Two kinds of surface sit side by side at this site. One helix of the target, a DUF2007 domain-containing protein from Bacteroidota, presents greasy side chains (Tyr15, Met19, Ala22, Leu23) interleaved with acidic ones (Glu14, Glu18, Asp26), and the chain's tail, around Ser66 and Phe68, lies close by. A binder has to cover the greasy patches while offering the acids suitable partners. The starting point was a 93-residue minibinder that set two helices against this surface. All the structures here, and every gain, loss or tie, come from computation; nothing was measured at the bench.

Target sequence: MESDWQVVYSTDKEYIAEMIKALLEDNEMDAFIMNKKDSFYVTIGDIEIYVKRDDLLKAKLLINNSGFE

Starting binder sequence: MSEKEKKKKKEKAEKYKKEIEFLKEFIAVARKQIRKAEKEIEDAESSGGGGAGSEIRLLQKAINNLKILIRLALRVLRKFKKEAERAAEELAQ

The two are predicted to dock like this:
Amino acid sequence: MESDWQVVYSTDKEYIAEMIKALLEDNEMDAFIMNKKDSFYVTIGDIEIYVKRDDLLKAKLLINNSGFE
Amino acid sequence: MSEKEKKKKKEKAEKYKKEIEFLKEFIAVARKQIRKAEKEIEDAESSGGGGAGSEIRLLQKAINNLKILIRLALRVLRKFKKEAERAAEELAQ
């Protein structure tokens, strides 16, 4: 079964993205950050956190329960 | 190192200093919320009532979540301080 990467969270704060990545990794989920703010062609760019498709629901629930908003 | 590279590293160091201040404020707010929740637990324990136990459990869960957030924030704070120090050190060379 192939895995693909899905956006689980977007933020305009780099420290929030790093905290979420660390949270997901502490819960044994792979995560990476894509910072679209550094692109010449993306002016509305948020910092996006990606997880594997199979982890998407678990990650969304974990983030929501942690109170980052 | 070119002047363009020096400017880019200076801007990177300033960015991390700004992010560090955001993290410090985040931690301060989270700690204040913990103290508020602890006081609410004390008040609920002193008042006594049919629903006090469930209120206390919800408050304890909130405190535990805030402590997790503080630990994550402190870890990111350490990372950003290290990156800011590296950028500043490279500029001084």

In the starting model, binder residues Phe22, Leu23 and Phe26 on the first helix and Leu69, Leu72, Ala73, Val76 and Phe80 on the second supplied the greasy contacts. Binder Lys15, Arg75 and Lys79 formed salt bridges with target Glu14, Asp26 and Glu18.

## Variant 1: Leu69→Phe

The first substitution put a larger, aromatic side chain on the binder's second helix, and the variant ranked worse than the starting design. Leu69 had packed against target Met19, Ser66 and Phe68. Phenylalanine is still greasy, so its extra bulk may be the difficulty, but the variant's placement was too uncertain to show this. Leu69 stayed.

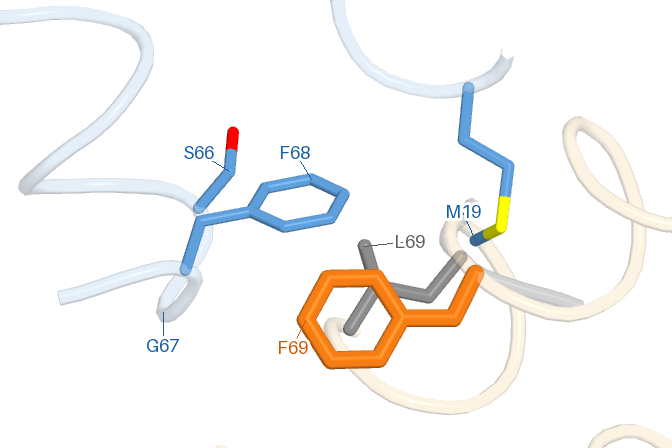
Leu69→Phe beside target Met19, Ser66, Gly67 and Phe68, with the old side chain in gray, the new one in orange and the target's residues in blue. Here and below, any dashes link polar atoms that lie close in one sampled model; the discussion ignores those that don't recur across predictions.

## Variant 2: Phe26→Val

This substitution on the first helix replaced an aromatic ring with a small branched side chain. Predicted affinity fell sharply. Phe26 had packed on target Tyr15 and Met19, and valine, being smaller, probably covers less of that greasy surface. The variant's own contacts could not be modelled reliably. Phe26 was kept.

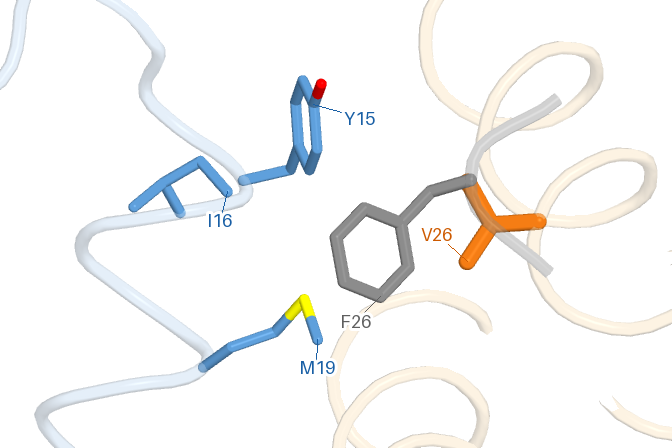
Phe26→Val near target Tyr15, Ile16 and Met19.

## Variant 3: Phe22→Gly

One helical turn before Phe26, this substitution removed a whole aromatic side chain. The variant ranked better and became the best design so far. Phe22 had packed on target Tyr15, while Gly22 hardly meets it. In exchange, binder Glu19 gained a hydrogen bond to the backbone of target Glu14 and packed against that residue, and binder Phe26 reached target Ile16. The large ring may have been keeping its neighbors from settling closer.

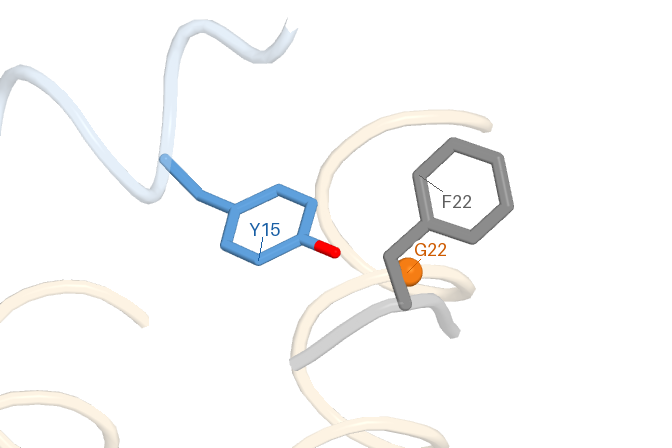
Phe22→Gly next to target Tyr15.

## Variant 4: Leu72→Ile, Arg75→Met and Phe80→His

Three substitutions along the second helix came together, and the combination was predicted to destabilize the complex badly. Before, Leu72 packed on target Met19, Ala22 and Leu23, Arg75 paired with target Asp26, and Phe80 covered target Glu14, Tyr15 and Glu18. Methionine has no charge to offer Asp26, a likely cost, but the variant had no dependable placement and the three effects cannot be separated. All three were dropped.

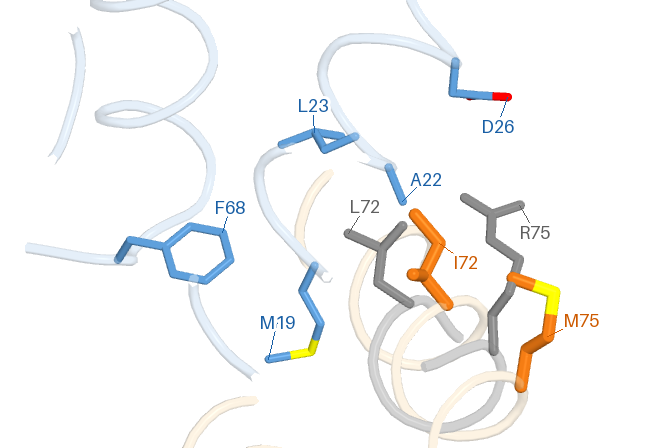
Leu72→Ile and Arg75→Met, drawn with target Met19, Ala22, Leu23, Asp26 and Phe68.

## Variant 5: Leu72→Met

Here position 72 changed alone, from one greasy side chain to another of similar size. Even so, the variant ranked far worse. Leu72 sits over target Met19, Ala22 and Leu23, and methionine's floppier chain may fill that patch less well. With no trustworthy pose for the variant, the contacts leave the size of the drop unexplained. Leu72 remained.

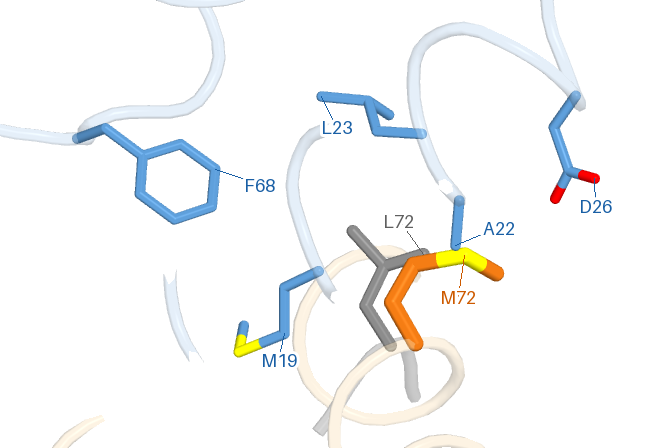
Leu72→Met near target Met19, Ala22, Leu23, Asp26 and Phe68.

## Variant 6: Lys15→Arg

On the first helix, this substitution exchanged one positive side chain for another, and it is expected to enhance affinity. Lys15 already formed a salt bridge with target Glu14, and Arg15 forms one too. The contact looks the same on paper; arginine's larger charged group may simply hold the acid more securely. Arg15 was carried forward, joining Gly22.

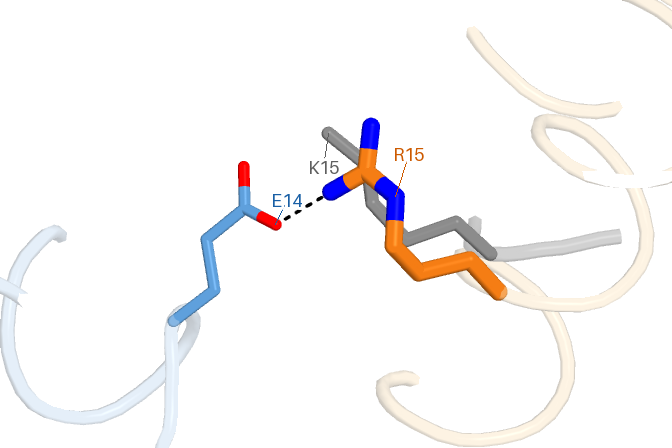
Lys15→Arg facing target Glu14.

## Variant 7: Lys8→Arg

The same exchange was made nearer the start of the first helix. This time predicted affinity was essentially unchanged. Neither Lys8 nor Arg8 had a steady contact with the target, so there was no salt bridge for the new side chain to improve. The best design so far kept Lys8.

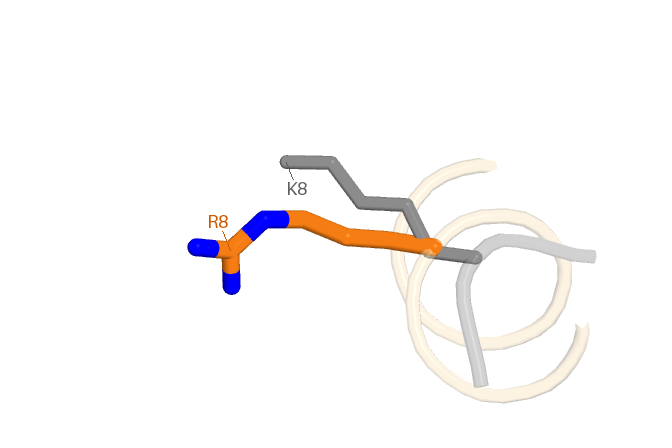
Lys8→Arg, with no target residue close enough to be drawn.

## Variant 8: Glu19→Lys, Gly22→Met and Lys79→Arg

Two substitutions on the first helix were joined by one on the second, and the variant ranked far worse. Glu19 had hydrogen-bonded to the backbone of target Glu14 and Tyr15, although its negative charge lay close to acidic Glu14. Lysine would remove that clash of charges, yet any benefit was outweighed. Met22 put bulk back where glycine had been favored, a possible cause. The variant's pose was too uncertain to assign blame, and none of the three was kept.

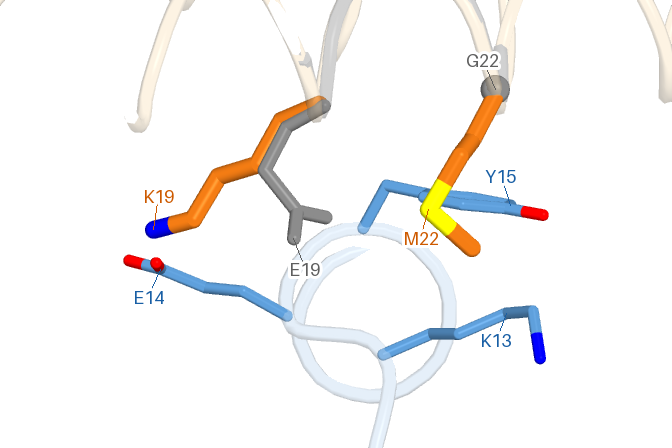
Glu19→Lys and Gly22→Met, laid onto the earlier design's pose, with target Lys13, Glu14 and Tyr15.

## Variant 9: Lys7→Arg, Glu19→Asn and Leu23→Ala

All three substitutions lay on the first helix, and together they left the ranking about where it was. Position 7 had no steady target contact before or after. Asn19 kept a hydrogen bond to the backbone of target Tyr15 and added one to Glu14, this time without a negative charge of its own. Ala23, much smaller than leucine, only grazed Tyr15. Gains and losses may have cancelled, but the combination cannot prove it. The best design so far was unchanged.

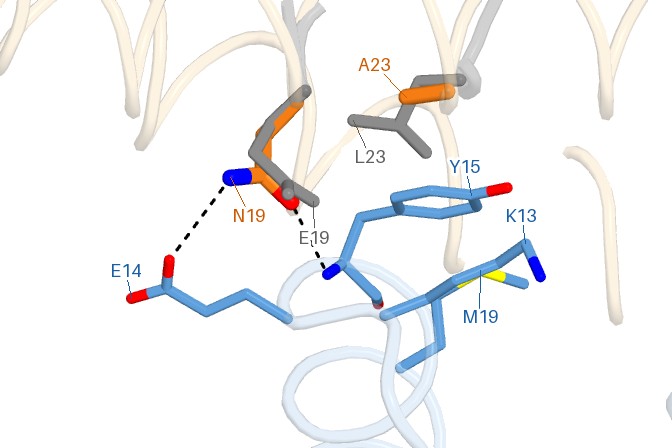
Glu19→Asn and Leu23→Ala near target Lys13, Glu14, Tyr15 and Met19.

## Variant 10: Val76→Trp

This substitution placed the largest natural side chain in the middle of the second helix's contact face. The variant ranked far worse. Val76 had packed on target Tyr15, Glu18 and Met19; Trp76 packed on Glu14 and Tyr15, and the whole binder shifted. The salt bridge between binder Arg15 and target Glu14 was lost along the way. Tryptophan was probably too big for the space valine had filled, and Val76 stayed.

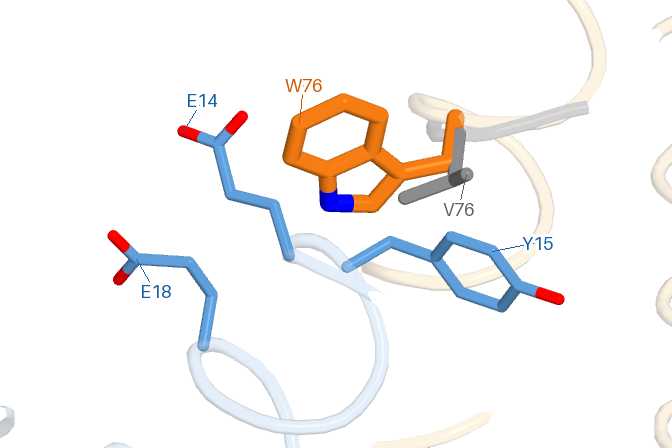
Val76→Trp with target Glu14, Tyr15 and Glu18, the old binder laid onto the new pose.

## Variant 11: Phe26→Leu

Position 26 changed again, now to a greasy side chain larger than valine but without a ring. It is predicted to reduce affinity. Phe26 had been touching target Tyr15, Ile16 and Met19, whereas Leu26 kept only Met19. The smaller side chain seems unable to span the same patch. Phe26 was retained.

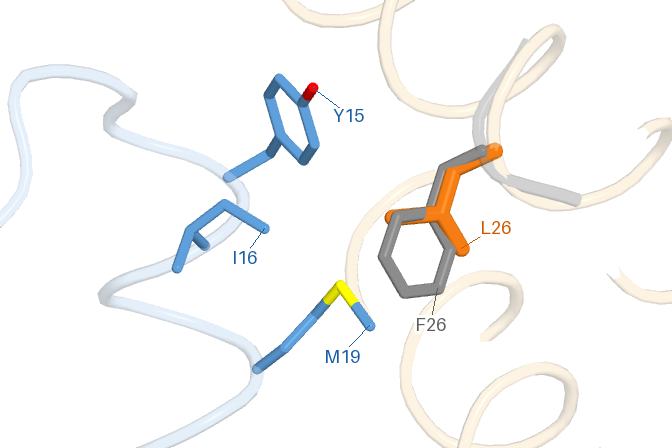
Phe26→Leu beside target Tyr15, Ile16 and Met19.

## Variant 12: Glu19→Asn, Leu23→Ala and Val76→Ala

Two substitutions from variant 9 returned, now accompanied by a trimmed position 76. Predicted affinity dropped steeply. Asn19 kept its hydrogen bonds and Ala23 still packed on target Tyr15, but Ala76 made only faint contact with Tyr15, Glu18 and Met19. Since the first two had been tolerated alongside Lys7→Arg, the loss of greasy bulk at 76 is the likelier cause, though it was not tested alone. None was carried forward.

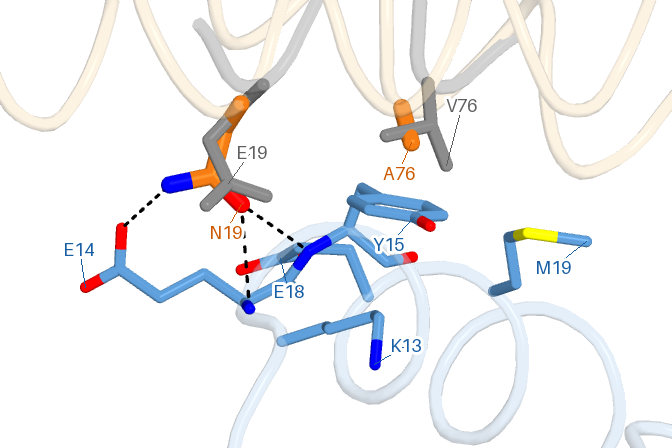
Glu19→Asn and Val76→Ala near target Lys13, Glu14, Tyr15, Glu18 and Met19.

## Variant 13: Glu19→Tyr

A bulky aromatic side chain replaced the acid at position 19, and the variant ranked far worse. Tyr19 did hydrogen-bond to target Glu14 and pack against it. However, the hydrogen bonds to the target's backbone disappeared, as did the salt bridge from binder Arg15 to Glu14 and the packing of binder Val76 on Tyr15. Tyrosine's size probably disturbed its neighbors. Glu19 stayed in place.

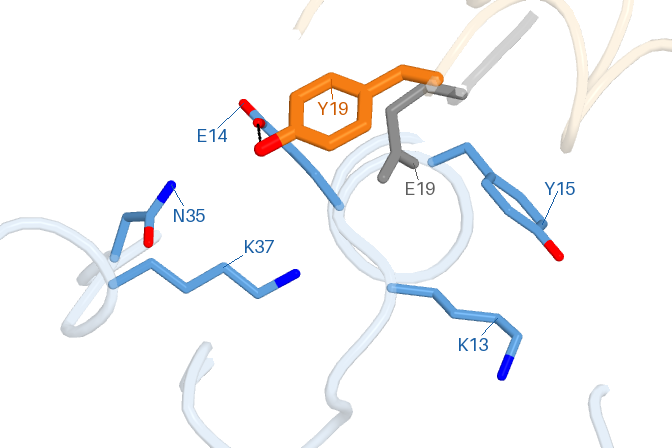
Glu19→Tyr with target Lys13, Glu14, Tyr15, Asn35 and Lys37.

## Variant 14: Glu19→Asn, Gln33→Lys and Glu83→Arg

Two substitutions on the first helix were paired with a charge reversal on the second, and the variant is predicted to stabilize the complex. Asn19 hydrogen-bonded to target Glu14 and to the backbone of Tyr15. Arg83 formed a new salt bridge with target Glu18, where Glu83 had had no steady contact; opposite charges make that a plausible source of the gain. Lys33 touched nothing steadily. There were losses too: Leu72 let go of Met19, and Lys79 gave up its salt bridge with Glu18. The credit cannot be divided, so all three went forward together.

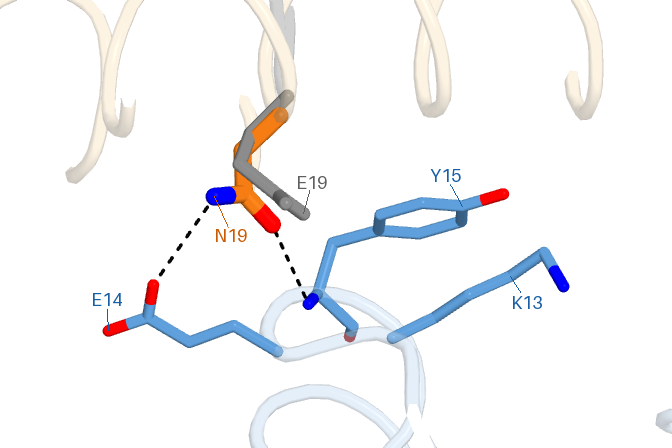
Glu19→Asn near target Lys13, Glu14 and Tyr15.

## Variant 15: Glu11→Leu, Gly53→Lys and Ser54→Lys

One substitution fell on the first helix and two at the beginning of the second. The outcome was neutral. None of these positions had a steady contact with the target in either version, which fits the lack of response. The best design so far kept its original residues there.

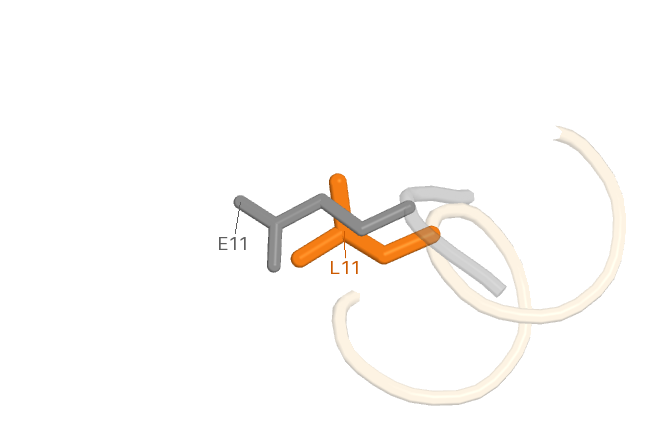
Glu11→Leu, with no target residue close enough to be drawn.

## Variant 16: Asn19→Ala, Phe26→Gln and Phe80→Leu

Three interface positions changed at once, and the variant ranked far worse. Ala19 lost the hydrogen bonds Asn19 had made to target Glu14 and Tyr15. Gln26, polar where a ring had been, packed on Tyr15 but no longer on Ile16 or Met19. Leu80 made only slight contact with Tyr15 and Glu18. Each loss could plausibly hurt, and their shares are unknown. All three were set aside.

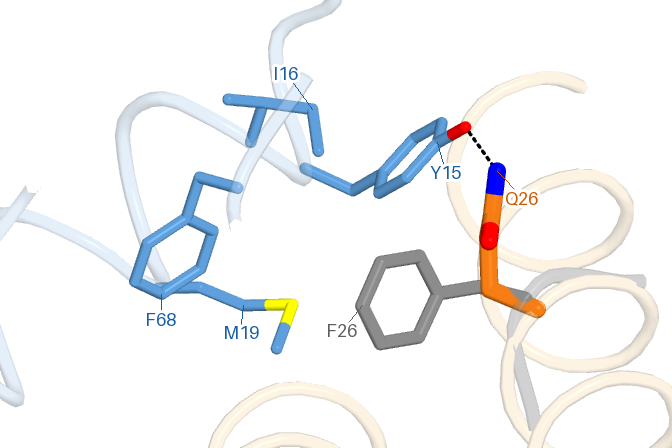
Phe26→Gln near target Tyr15, Ile16, Met19 and Phe68.

## Variant 17: Gly22→Ser

This substitution added a small polar side chain to the first helix, and the ranking hardly moved. Gly22 had barely met target Tyr15, and Ser22 packed against it. That extra contact brought no predicted gain, though so small a side chain did no evident harm either. Gly22 was kept.

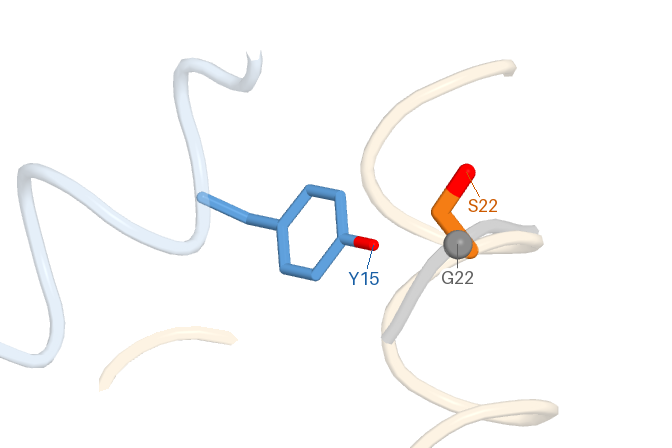
Gly22→Ser beside target Tyr15.

## Variant 18: Leu23→Ala

Now position 23 was trimmed on its own, and predicted affinity stayed about level. Ala23 lost most of leucine's packing on target Tyr15. Meanwhile, binder Leu72 regained Met19 and Lys79 regained its salt bridge with Glu18, which may have made up the difference. Leu23 remained in the best design so far.

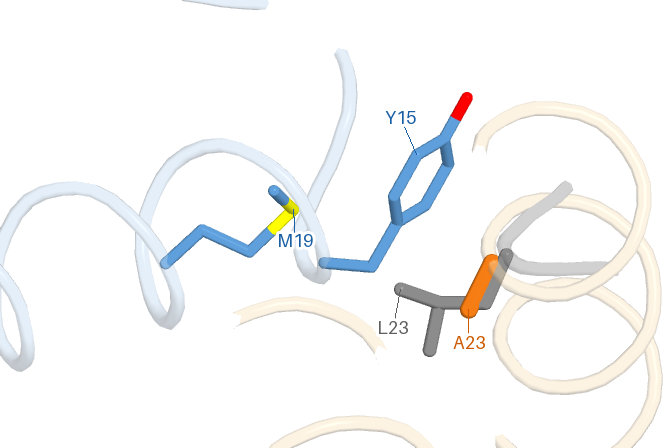
Leu23→Ala near target Tyr15 and Met19.

## Variant 19: Phe26→Leu, Leu69→Asn and Ala73→Leu

These substitutions spanned both helices, and together they ranked worse. Leu26 packed on target Tyr15 but lost Ile16 and Met19. Asn69 hydrogen-bonded to the backbone of Ser66 and still touched Phe68, while Leu73 stayed against Met19, as Ala73 had. Phe26→Leu had already ranked worse alone, so it probably contributed; the other two remain unresolved. None was adopted.

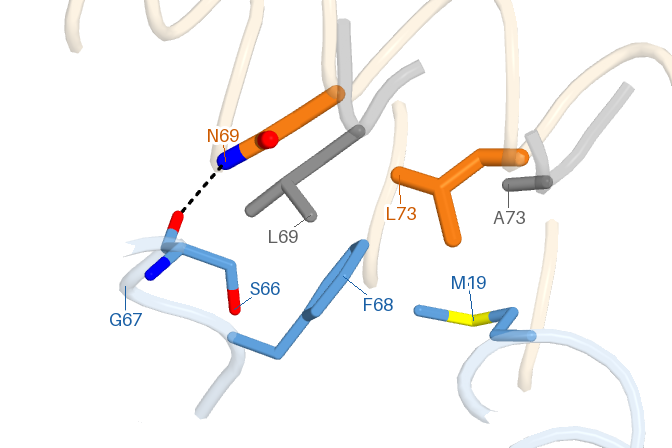
Leu69→Asn and Ala73→Leu with target Met19, Ser66, Gly67 and Phe68.

## The final design

The overall best was therefore variant 14, which carries Lys15→Arg, Glu19→Asn, Phe22→Gly, Gln33→Lys and Glu83→Arg. It ranked far better than the starting design, and its modelled interface is a confident one.

Final binder sequence: MSEKEKKKKKEKAERYKKNIEGLKEFIAVARKKIRKAEKEIEDAESSGGGGAGSEIRLLQKAINNLKILIRLALRVLRKFKKRAERAAEELAQ

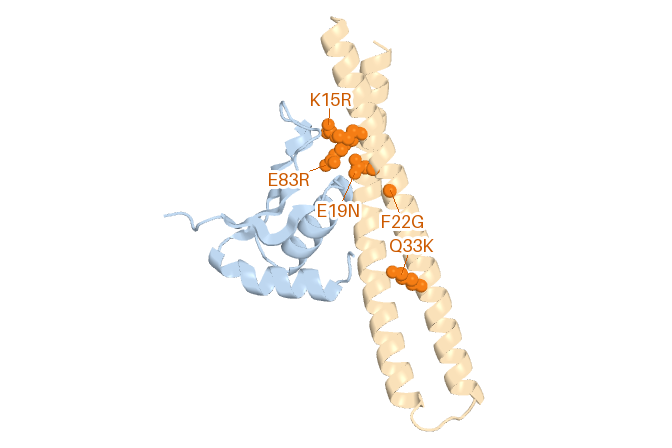
The whole final complex, with the target in pale blue, the binder in pale orange and the side chains that differ from the start as orange spheres.

## What this target wants from a binder

The predictions favor a greasy core of well-fitted side chains. Position 26 wants phenylalanine, to cover target Ile16 and Met19; valine and leucine each ranked worse alone. Position 72 wants leucine over Ala22 and Leu23, since even methionine was costly. Leucine also suits position 69, near Ser66 and Phe68, where phenylalanine ranked worse. Position 76 favors valine: tryptophan was far too much, and alanine was probably too little, though it was tried only in company.

Around that core, the target's acids reward positive charge. Arginine at position 15 is favored opposite Glu14, and arginine at 83 is a promising partner for Glu18, though it arrived with other substitutions. Position 19 appears to suit a compact side chain that can hydrogen-bond, such as asparagine, and tyrosine there should be avoided. Position 22 should stay small, with glycine and serine about equal.

Position 23 tolerates trimming, and changes at 7, 8, 11, 53 and 54, away from steady contact, brought no predicted gain. Positions 73, 75, 79 and 80 changed only within combinations, so keeping their original residues is the cautious choice rather than a demonstrated need.